Mutations in a minibinder against a Bacteroidota putative transcriptional regulator

Target, a putative transcriptional regulator from Bacteroidota (possibly one domain of it): MNSKKETHKDCEAGMLYLQDTLEAIHGKWKTLVLFSIMNGNKRFKEIKNSIPKISGKVLAKELRDLEQNKLINRTIQDDLLTIIEYTPTLHTTTLRSVFISMIDWGKVHRKKIIEDW

Starting binder, 91 residues: SDDEELDEEIIDAAEDHIFRFAASKRLDDLRRFVRSLARSPPSRGVRRALRDILPALLDVAFNDPDLSPEFRARVLAFAADVGDLYEEARR

Modelled complex:
Amino acid sequence: MNSKKETHKDCEAGMLYLQDTLEAIHGKWKTLVLFSIMNGNKRFKEIKNSIPKISGKVLAKELRDLEQNKLINRTIQDDLLTIIEYTPTLHTTTLRSVFISMIDWGKVHRKKIIEDW
Amino acid sequence: SDDEELDEEIIDAAEDHIFRFAASKRLDDLRRFVRSLARSPPSRGVRRALRDILPALLDVAFNDPDLSPEFRARVLAFAADVGDLYEEARR
């Protein structure tokens, strides 16, 4: 069942893929901003209000980085009033299971902190 | 009324753009919004939006220590344009 050769190759490949994942979404604020947008917050003020303690300057930086990395779309509706909205890219919708796993682990971790630390 | 609802929509959009400009310094986005106000029918919402945008531009121009002189000049020139639009909207 377990091959030591496959396990070593899997660990090297896993490190590379984990590095790619972290490069794309790592950061307390970047990850939270992405989650907010995945939950349907589209305007700057809505996103800011959904994330406790984030500053506008930090939010603007994270939105720029996420757009440059093609994880969100920035769209302009310009018919009557100029309205700027942020939405997830199709690729980003594939991150939902990753966020669920992170949230599930966070629940267990928080309970351990409260009860044991 | 419908006019009061439209006024509130304009004011809310302006507030979002003001927050975005203060945070990101993306002047072109705010300029684009102001142009959309200028082509809108005169209203209390349009006048209020222009009135609120002007001090936000001046606050950035005078109180943000990291602006290049070139960008500060662009912001101040745009503030003058917004002031003119506000005066026209008051007539």

All structures and binding effects described here were computed, and none was measured.

The site combined a helical patch around target Phe44 and Lys45 with two strands, carrying Arg74 and Ile84, and their connecting loop, carrying Asp78, Leu80, Leu81 and Thr82. Binder helix 1 lay across the helical patch, while helix 2 met the strands and loop. Each candidate was made from, and compared with, the best design so far, called the baseline.

1. R26Q+R32I decreased predicted affinity. Binder Arg26 had sat near the like charge of target Arg74, while binder Arg32 had formed a salt bridge with target Asp78. Losing that bridge may have outweighed any relief from repulsion, although the model could not place the candidate reliably.

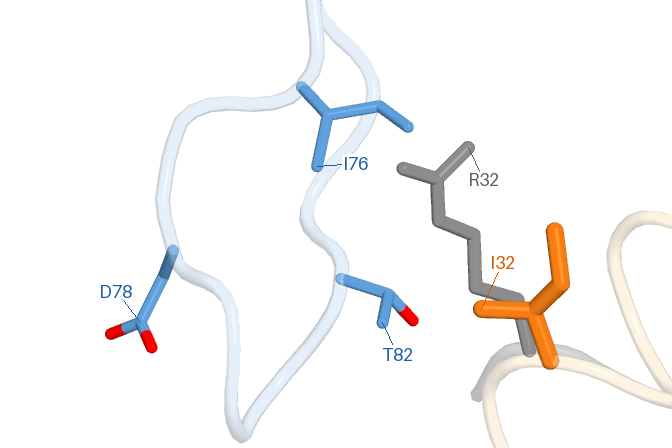
R32I beside target Ile76, Asp78 and Thr82, with the old side chain gray, the new one orange and target residues blue. Throughout, dashed lines are the polar contacts of just the one model drawn; the discussion ignores those that don't recur across predictions.

2. H17Q+R26D had a negative predicted effect. Binder His17 had rested against target Thr82 and Ile84 and hydrogen-bonded to the Thr82 backbone. Glutamine can donate such a bond but lacks the ring, so it may have fitted less well.

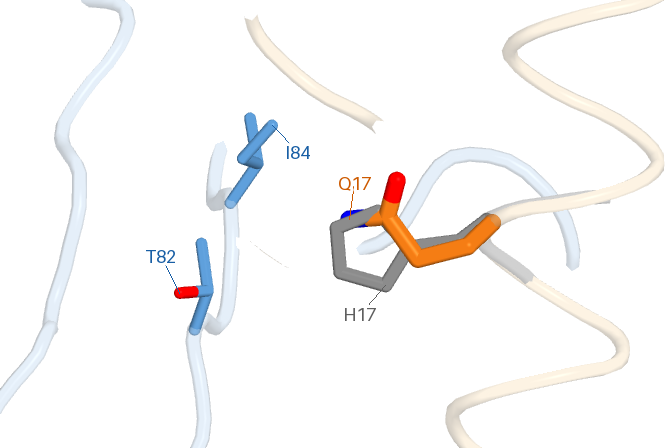
H17Q, overlaid on the earlier pose, with target Thr82 and Ile84.

3. With E15I+A23S+S24A, the design was less likely to bind, by the model. Isoleucine could not keep the salt bridge from binder Glu15 to target Lys45, and serine added a hydroxyl where binder Ala23 had touched target Phe44 and Gly56. Either could have contributed.

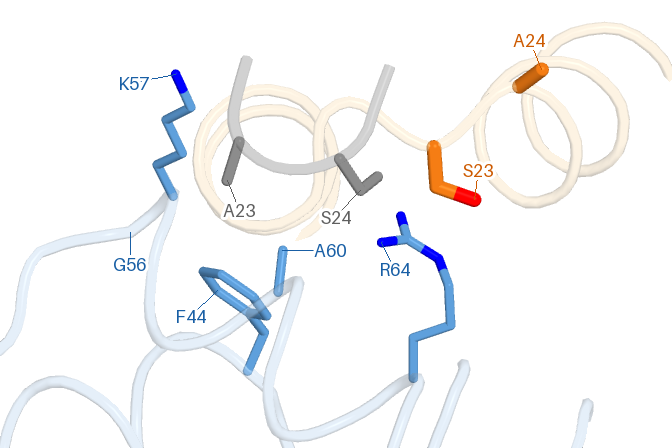
A23S+S24A on the earlier pose, near target Phe44, Gly56, Ala60 and Arg64.

4. Predicted affinity fell with A23G+R26D+F33L. Binder Phe33 had covered target Leu81 and Thr82, and leucine offered less surface for that job. Aspartate at binder position 26 could in principle complement target Arg74, but no dependable pose emerged to show it.

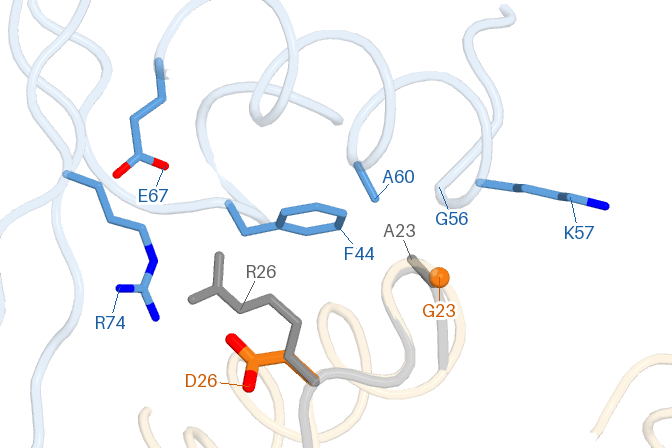
A23G+R26D on the earlier pose, near target Phe44, Gly56, Glu67 and Arg74.

5. The predicted effect of D29A+R39N was negative. Both mutations removed salt-bridging side chains from helix 2: binder Asp29 had paired with target Arg74, and binder Arg39 with target Asp78. Charge pairing along this edge probably mattered.

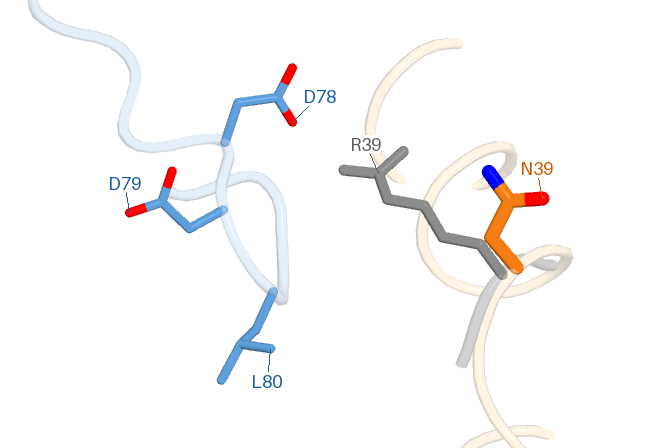
R39N on the earlier pose, beside target Asp78, Asp79 and Leu80.

6. A23N+S24L+R39N lowered predicted affinity. Binder Arg39 again gave up its charge, while larger side chains replaced Ala23, next to target Phe44, and Ser24, which had grazed target Ala60 and Arg64. Their separate effects could not be resolved.

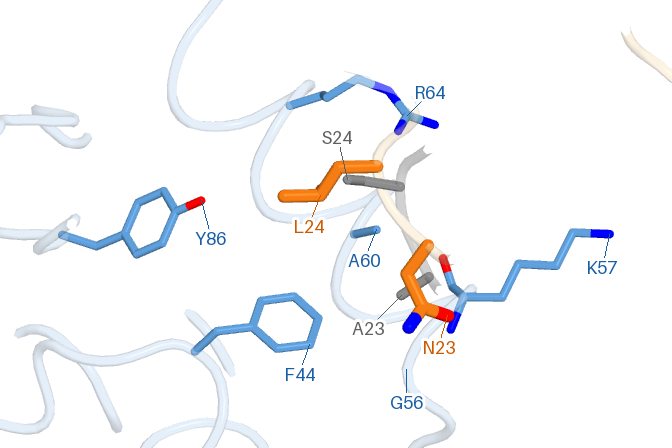
A23N+S24L with target Phe44, Gly56, Ala60 and Arg64.

7. E15Q+S24Q+R39K made binding less likely, by the model. Lysine preserved the positive charge facing target Asp78, but glutamine removed the negative one facing target Lys45. That lost pairing was a plausible cause, as was added bulk at binder position 24.

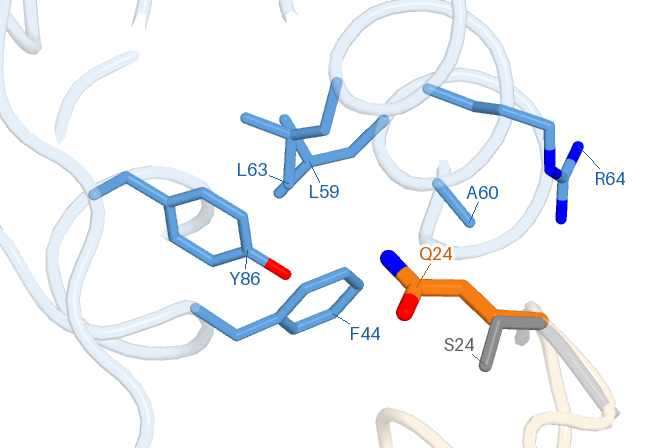
S24Q on the earlier pose, among target Phe44, Ala60, Arg64 and Tyr86.

8. For H17A+R26D+S36A, the predicted effect was negative. Binder His17 and Ser36 had each hydrogen-bonded to the backbone of target Thr82. Alanine side chains can make neither bond, which probably loosened the hold of both helices on the target loop.

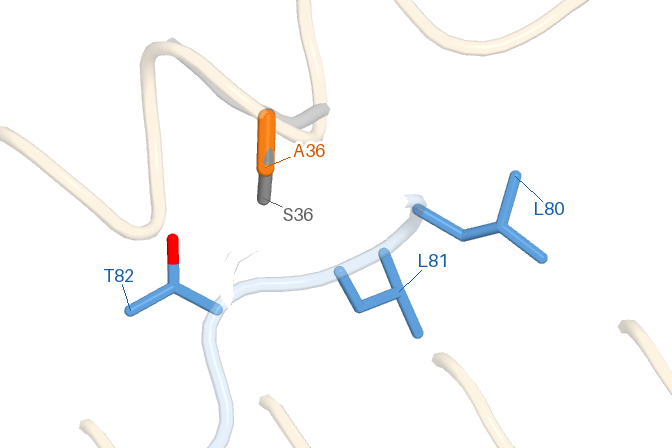
S36A on the earlier pose, beside target Leu80, Leu81 and Thr82.

9. I10Y+R20F+R26A reduced predicted affinity. Binder Arg20 had lain against target Phe44 and Ile84 and hydrogen-bonded to Tyr86, while binder Ile10 had only brushed target Leu81. Rigid rings may have fitted these positions poorly, but the modelled complex was too uncertain to tell.

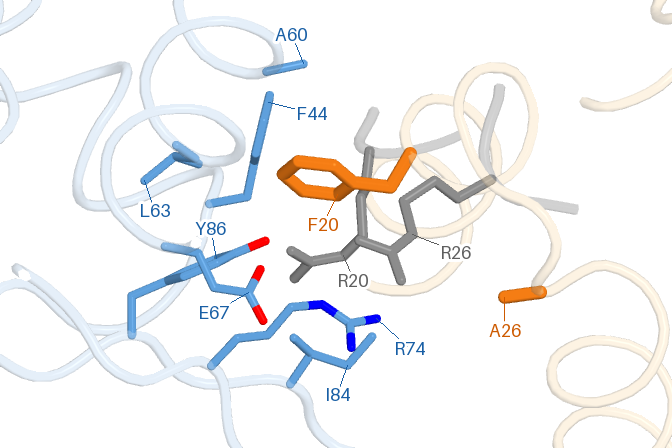
R20F+R26A on the earlier pose, near target Phe44, Arg74, Ile84 and Tyr86.

10. The model rated D16A+F19G+S24T less likely to bind, leaving the starting design as the baseline. Binder Asp16 had hydrogen-bonded to the backbone of target Phe44 and Lys45, and binder Phe19 had leaned on both residues. The candidate thus presumably lost polar and nonpolar contacts to the same patch.

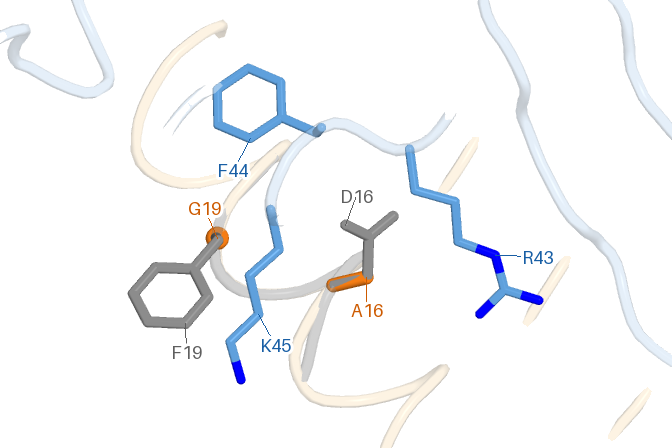
D16A+F19G on the earlier pose, with target Arg43, Phe44 and Lys45.

11. R20A+A23G+S40L increased predicted affinity and became the baseline. Binder Leu40 settled against target Leu80, which serine had hardly reached. Binder Ala20 and Gly23 gave up contacts around target Phe44, while binder Glu9 and Asp16 gained salt bridges to target Arg43. Smaller side chains may have let helix 1 reseat, though the new hydrophobic contact could equally explain the gain.

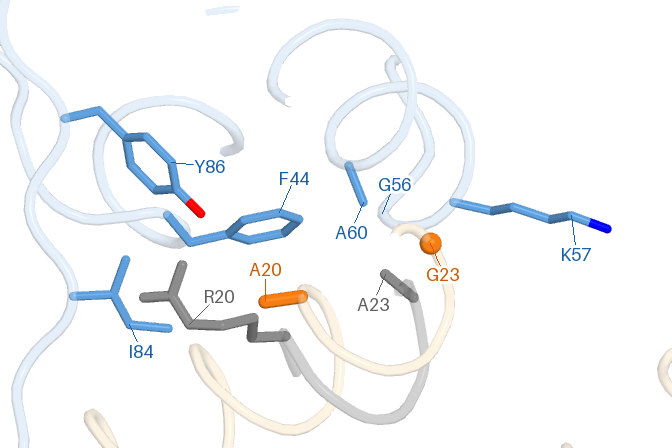
R20A+A23G with target Phe44, Gly56, Ile84 and Tyr86.

12. E9R+F19Y had a positive predicted effect, and both mutations were carried forward. Binder position 9 traded its bridge to target Arg43 for contact with Leu81, plausibly through arginine's aliphatic stem. Binder Tyr19 touched target Phe44 and Gly56, as phenylalanine had. Binder Ala13 also reached target Leu81, although binder Ser36 lost its contact there.

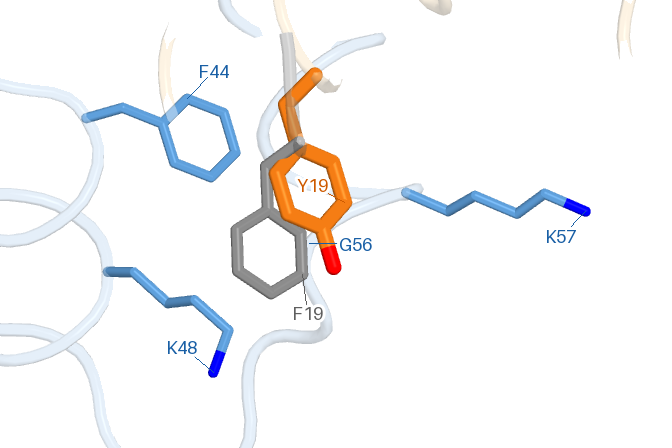
F19Y with target Phe44, Lys48, Gly56 and Lys57.

13. Predicted affinity dropped sharply with R9V+E15V+L40K. Valine may have been too short to reach target Leu81 as binder Arg9 had, and lysine put a charge where binder Leu40 had met target Leu80. Binder Glu15 had only skimmed target Lys45 in this baseline.

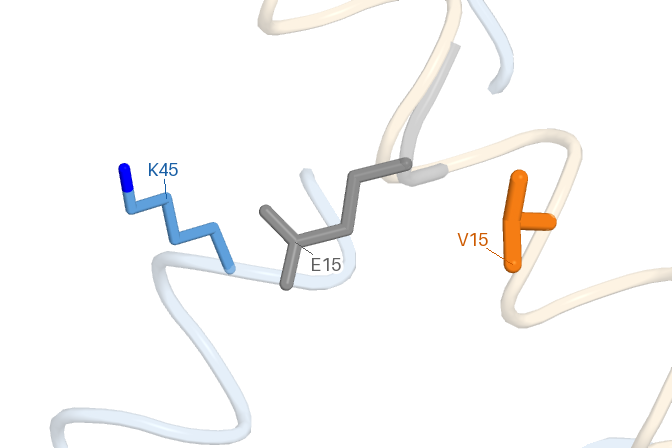
E15V on the earlier pose, beside target Lys45.

14. A13K+G23Y was far less likely to bind, by the model. Binder Ala13 had sat against target Leu81, where a long, charged lysine may not have fitted. Binder Gly23 had hydrogen-bonded through its backbone to target Arg64; without a reliable pose, the tyrosine's part remained unclear.

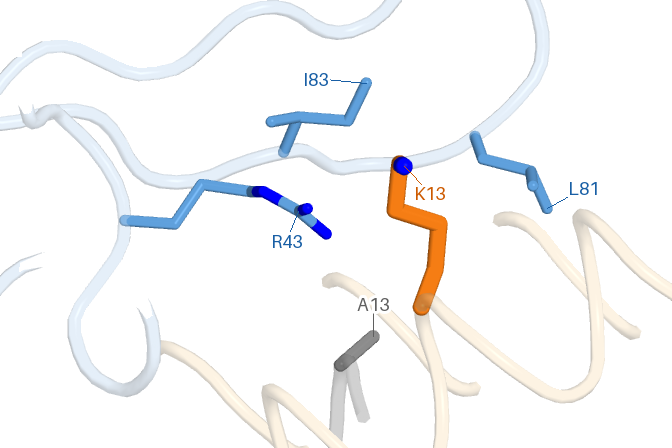
A13K with target Arg43, Leu81 and Ile83.

15. D12F+R26S+R32K had a strongly negative predicted effect. Binder Asp12 had bridged to target Lys45, and binder Arg26 to target Glu67 despite its nearness to Arg74. Losing those pairings probably hurt, and lysine may not have reproduced the fit of binder Arg32 against target Thr82.

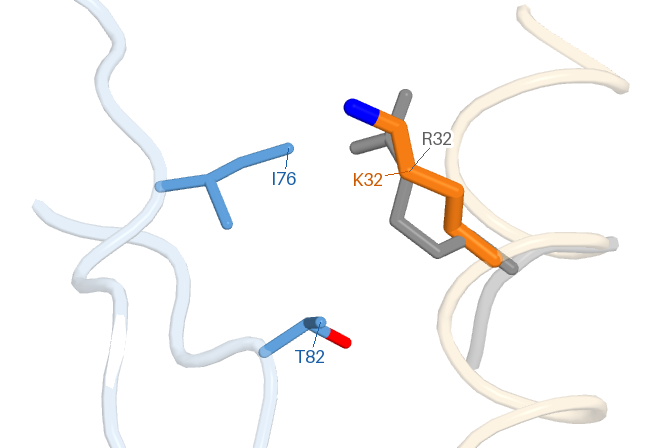
R32K with target Ile76 and Thr82.

16. R9Y+H17T+G23W raised predicted affinity and became the baseline. In a shifted pose, binder Tyr9 covered target Leu80 as well as Leu81, and binder Trp23 lay against target Phe44, Gly56 and Lys57. Binder Thr17 kept none of histidine's steady contacts. The added aromatic surface seemingly outweighed that loss.

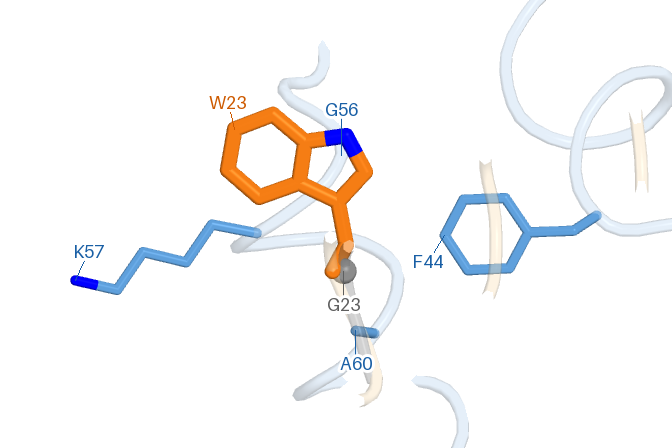
G23W, with the old binder overlaid on the new pose, near target Phe44, Gly56, Lys57 and Ala60.

17. T17H+Y19A+W23G was more likely to bind, by the model, and was carried forward. Binder His17 regained target Thr82 and Ile84, and binder Arg32 recovered its bridge to target Asp78. Binder Ala19 still touched target Phe44 but lacked tyrosine's hydrogen bond to Lys48, and binder Gly23 surrendered tryptophan's packing. A renewed grip on the target loop may have more than compensated.

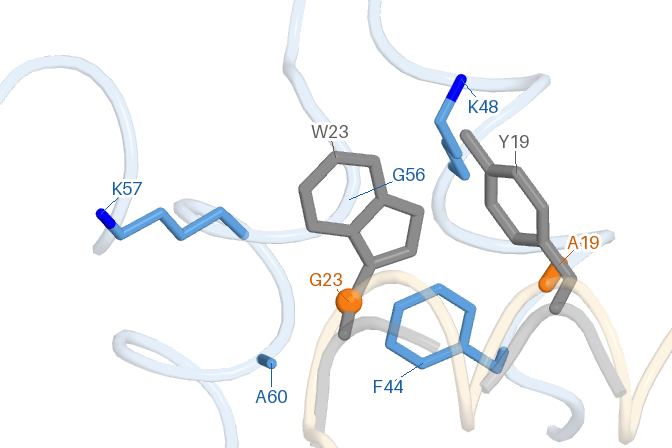
W23G+Y19A with target Phe44, Lys48, Gly56 and Lys57.

18. G23A+S36T caused a large decrease in predicted affinity. Binder Ala23 met target Phe44 and Gly56, and binder Thr36 kept serine's contacts with target Leu81 and Thr82, so the local contacts did not explain it. Elsewhere, binder Leu40 left target Leu81 and binder Arg26 approached the like charge of target Arg64, suggesting that one or both added methyl groups disturbed the seating.

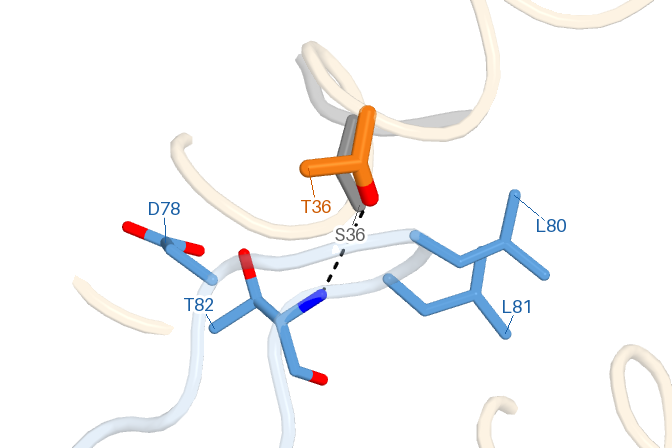
S36T with target Asp78, Leu80, Leu81 and Thr82.

19. The predicted effect of L6F+E15K+A19M was strongly negative. Binder Glu15 had paired with target Lys45, so reversing its charge probably introduced repulsion. Bulk was also added at binder Ala19, against target Phe44, and binder Leu6, at the fringe of target Leu80, but no trustworthy pose showed its consequences.

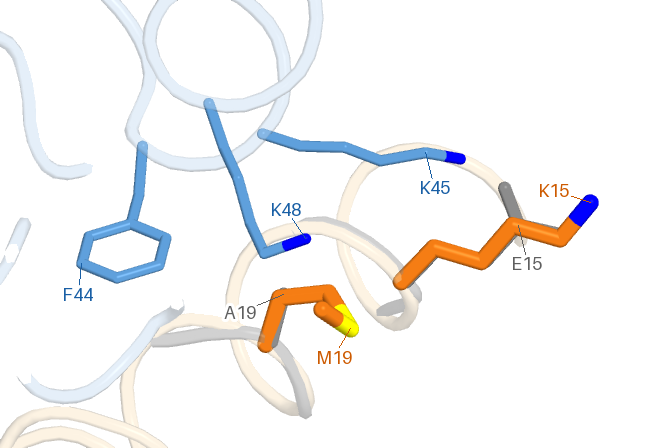
A19M+E15K on the earlier pose, with target Phe44, Lys45 and Lys48.

The best design was candidate 17, which differed from the start by E9Y+F19A+R20A+A23G+S40L. Its interface was modelled with confidence, and its predicted binding was far better than that of the starting design.

Final sequence: SDDEELDEYIIDAAEDHIAAFAGSKRLDDLRRFVRSLARLPPSRGVRRALRDILPALLDVAFNDPDLSPEFRARVLAFAADVGDLYEEARR

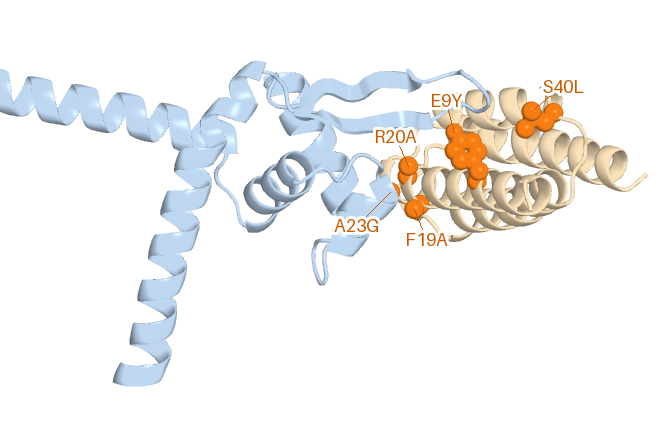
The whole final complex, with the target pale blue, the binder pale orange and side chains that differ from the start as orange spheres.

The predictions favored hydrophobic cover for target Leu80 and Leu81, supplied by binder Tyr9, Ile10, Phe33 and Leu40, with binder His17 and Ser36 hydrogen-bonding to the target Thr82 backbone. They also favored complementary charges: acidic binder residues 12, 15 and 16 facing target Arg43 and Lys45, and binder Asp29, Arg32 and Asp66 paired with target Arg74, Asp78 and Lys57, respectively. Near target Phe44, the best combination had small side chains at binder positions 19, 20 and 23, although Tyr19 and Trp23 each appeared in improved candidates.

The changes to avoid, by the model, were removing or reversing the acids facing target Lys45, placing lysine at binder position 13 or 40, and enlarging binder Gly23 and Ser36 together. Every candidate that replaced binder Arg26 also fared worse, despite the like charge nearby. Because mutations always came in groups, these preferences were inferences about combinations, and none was established for a single residue.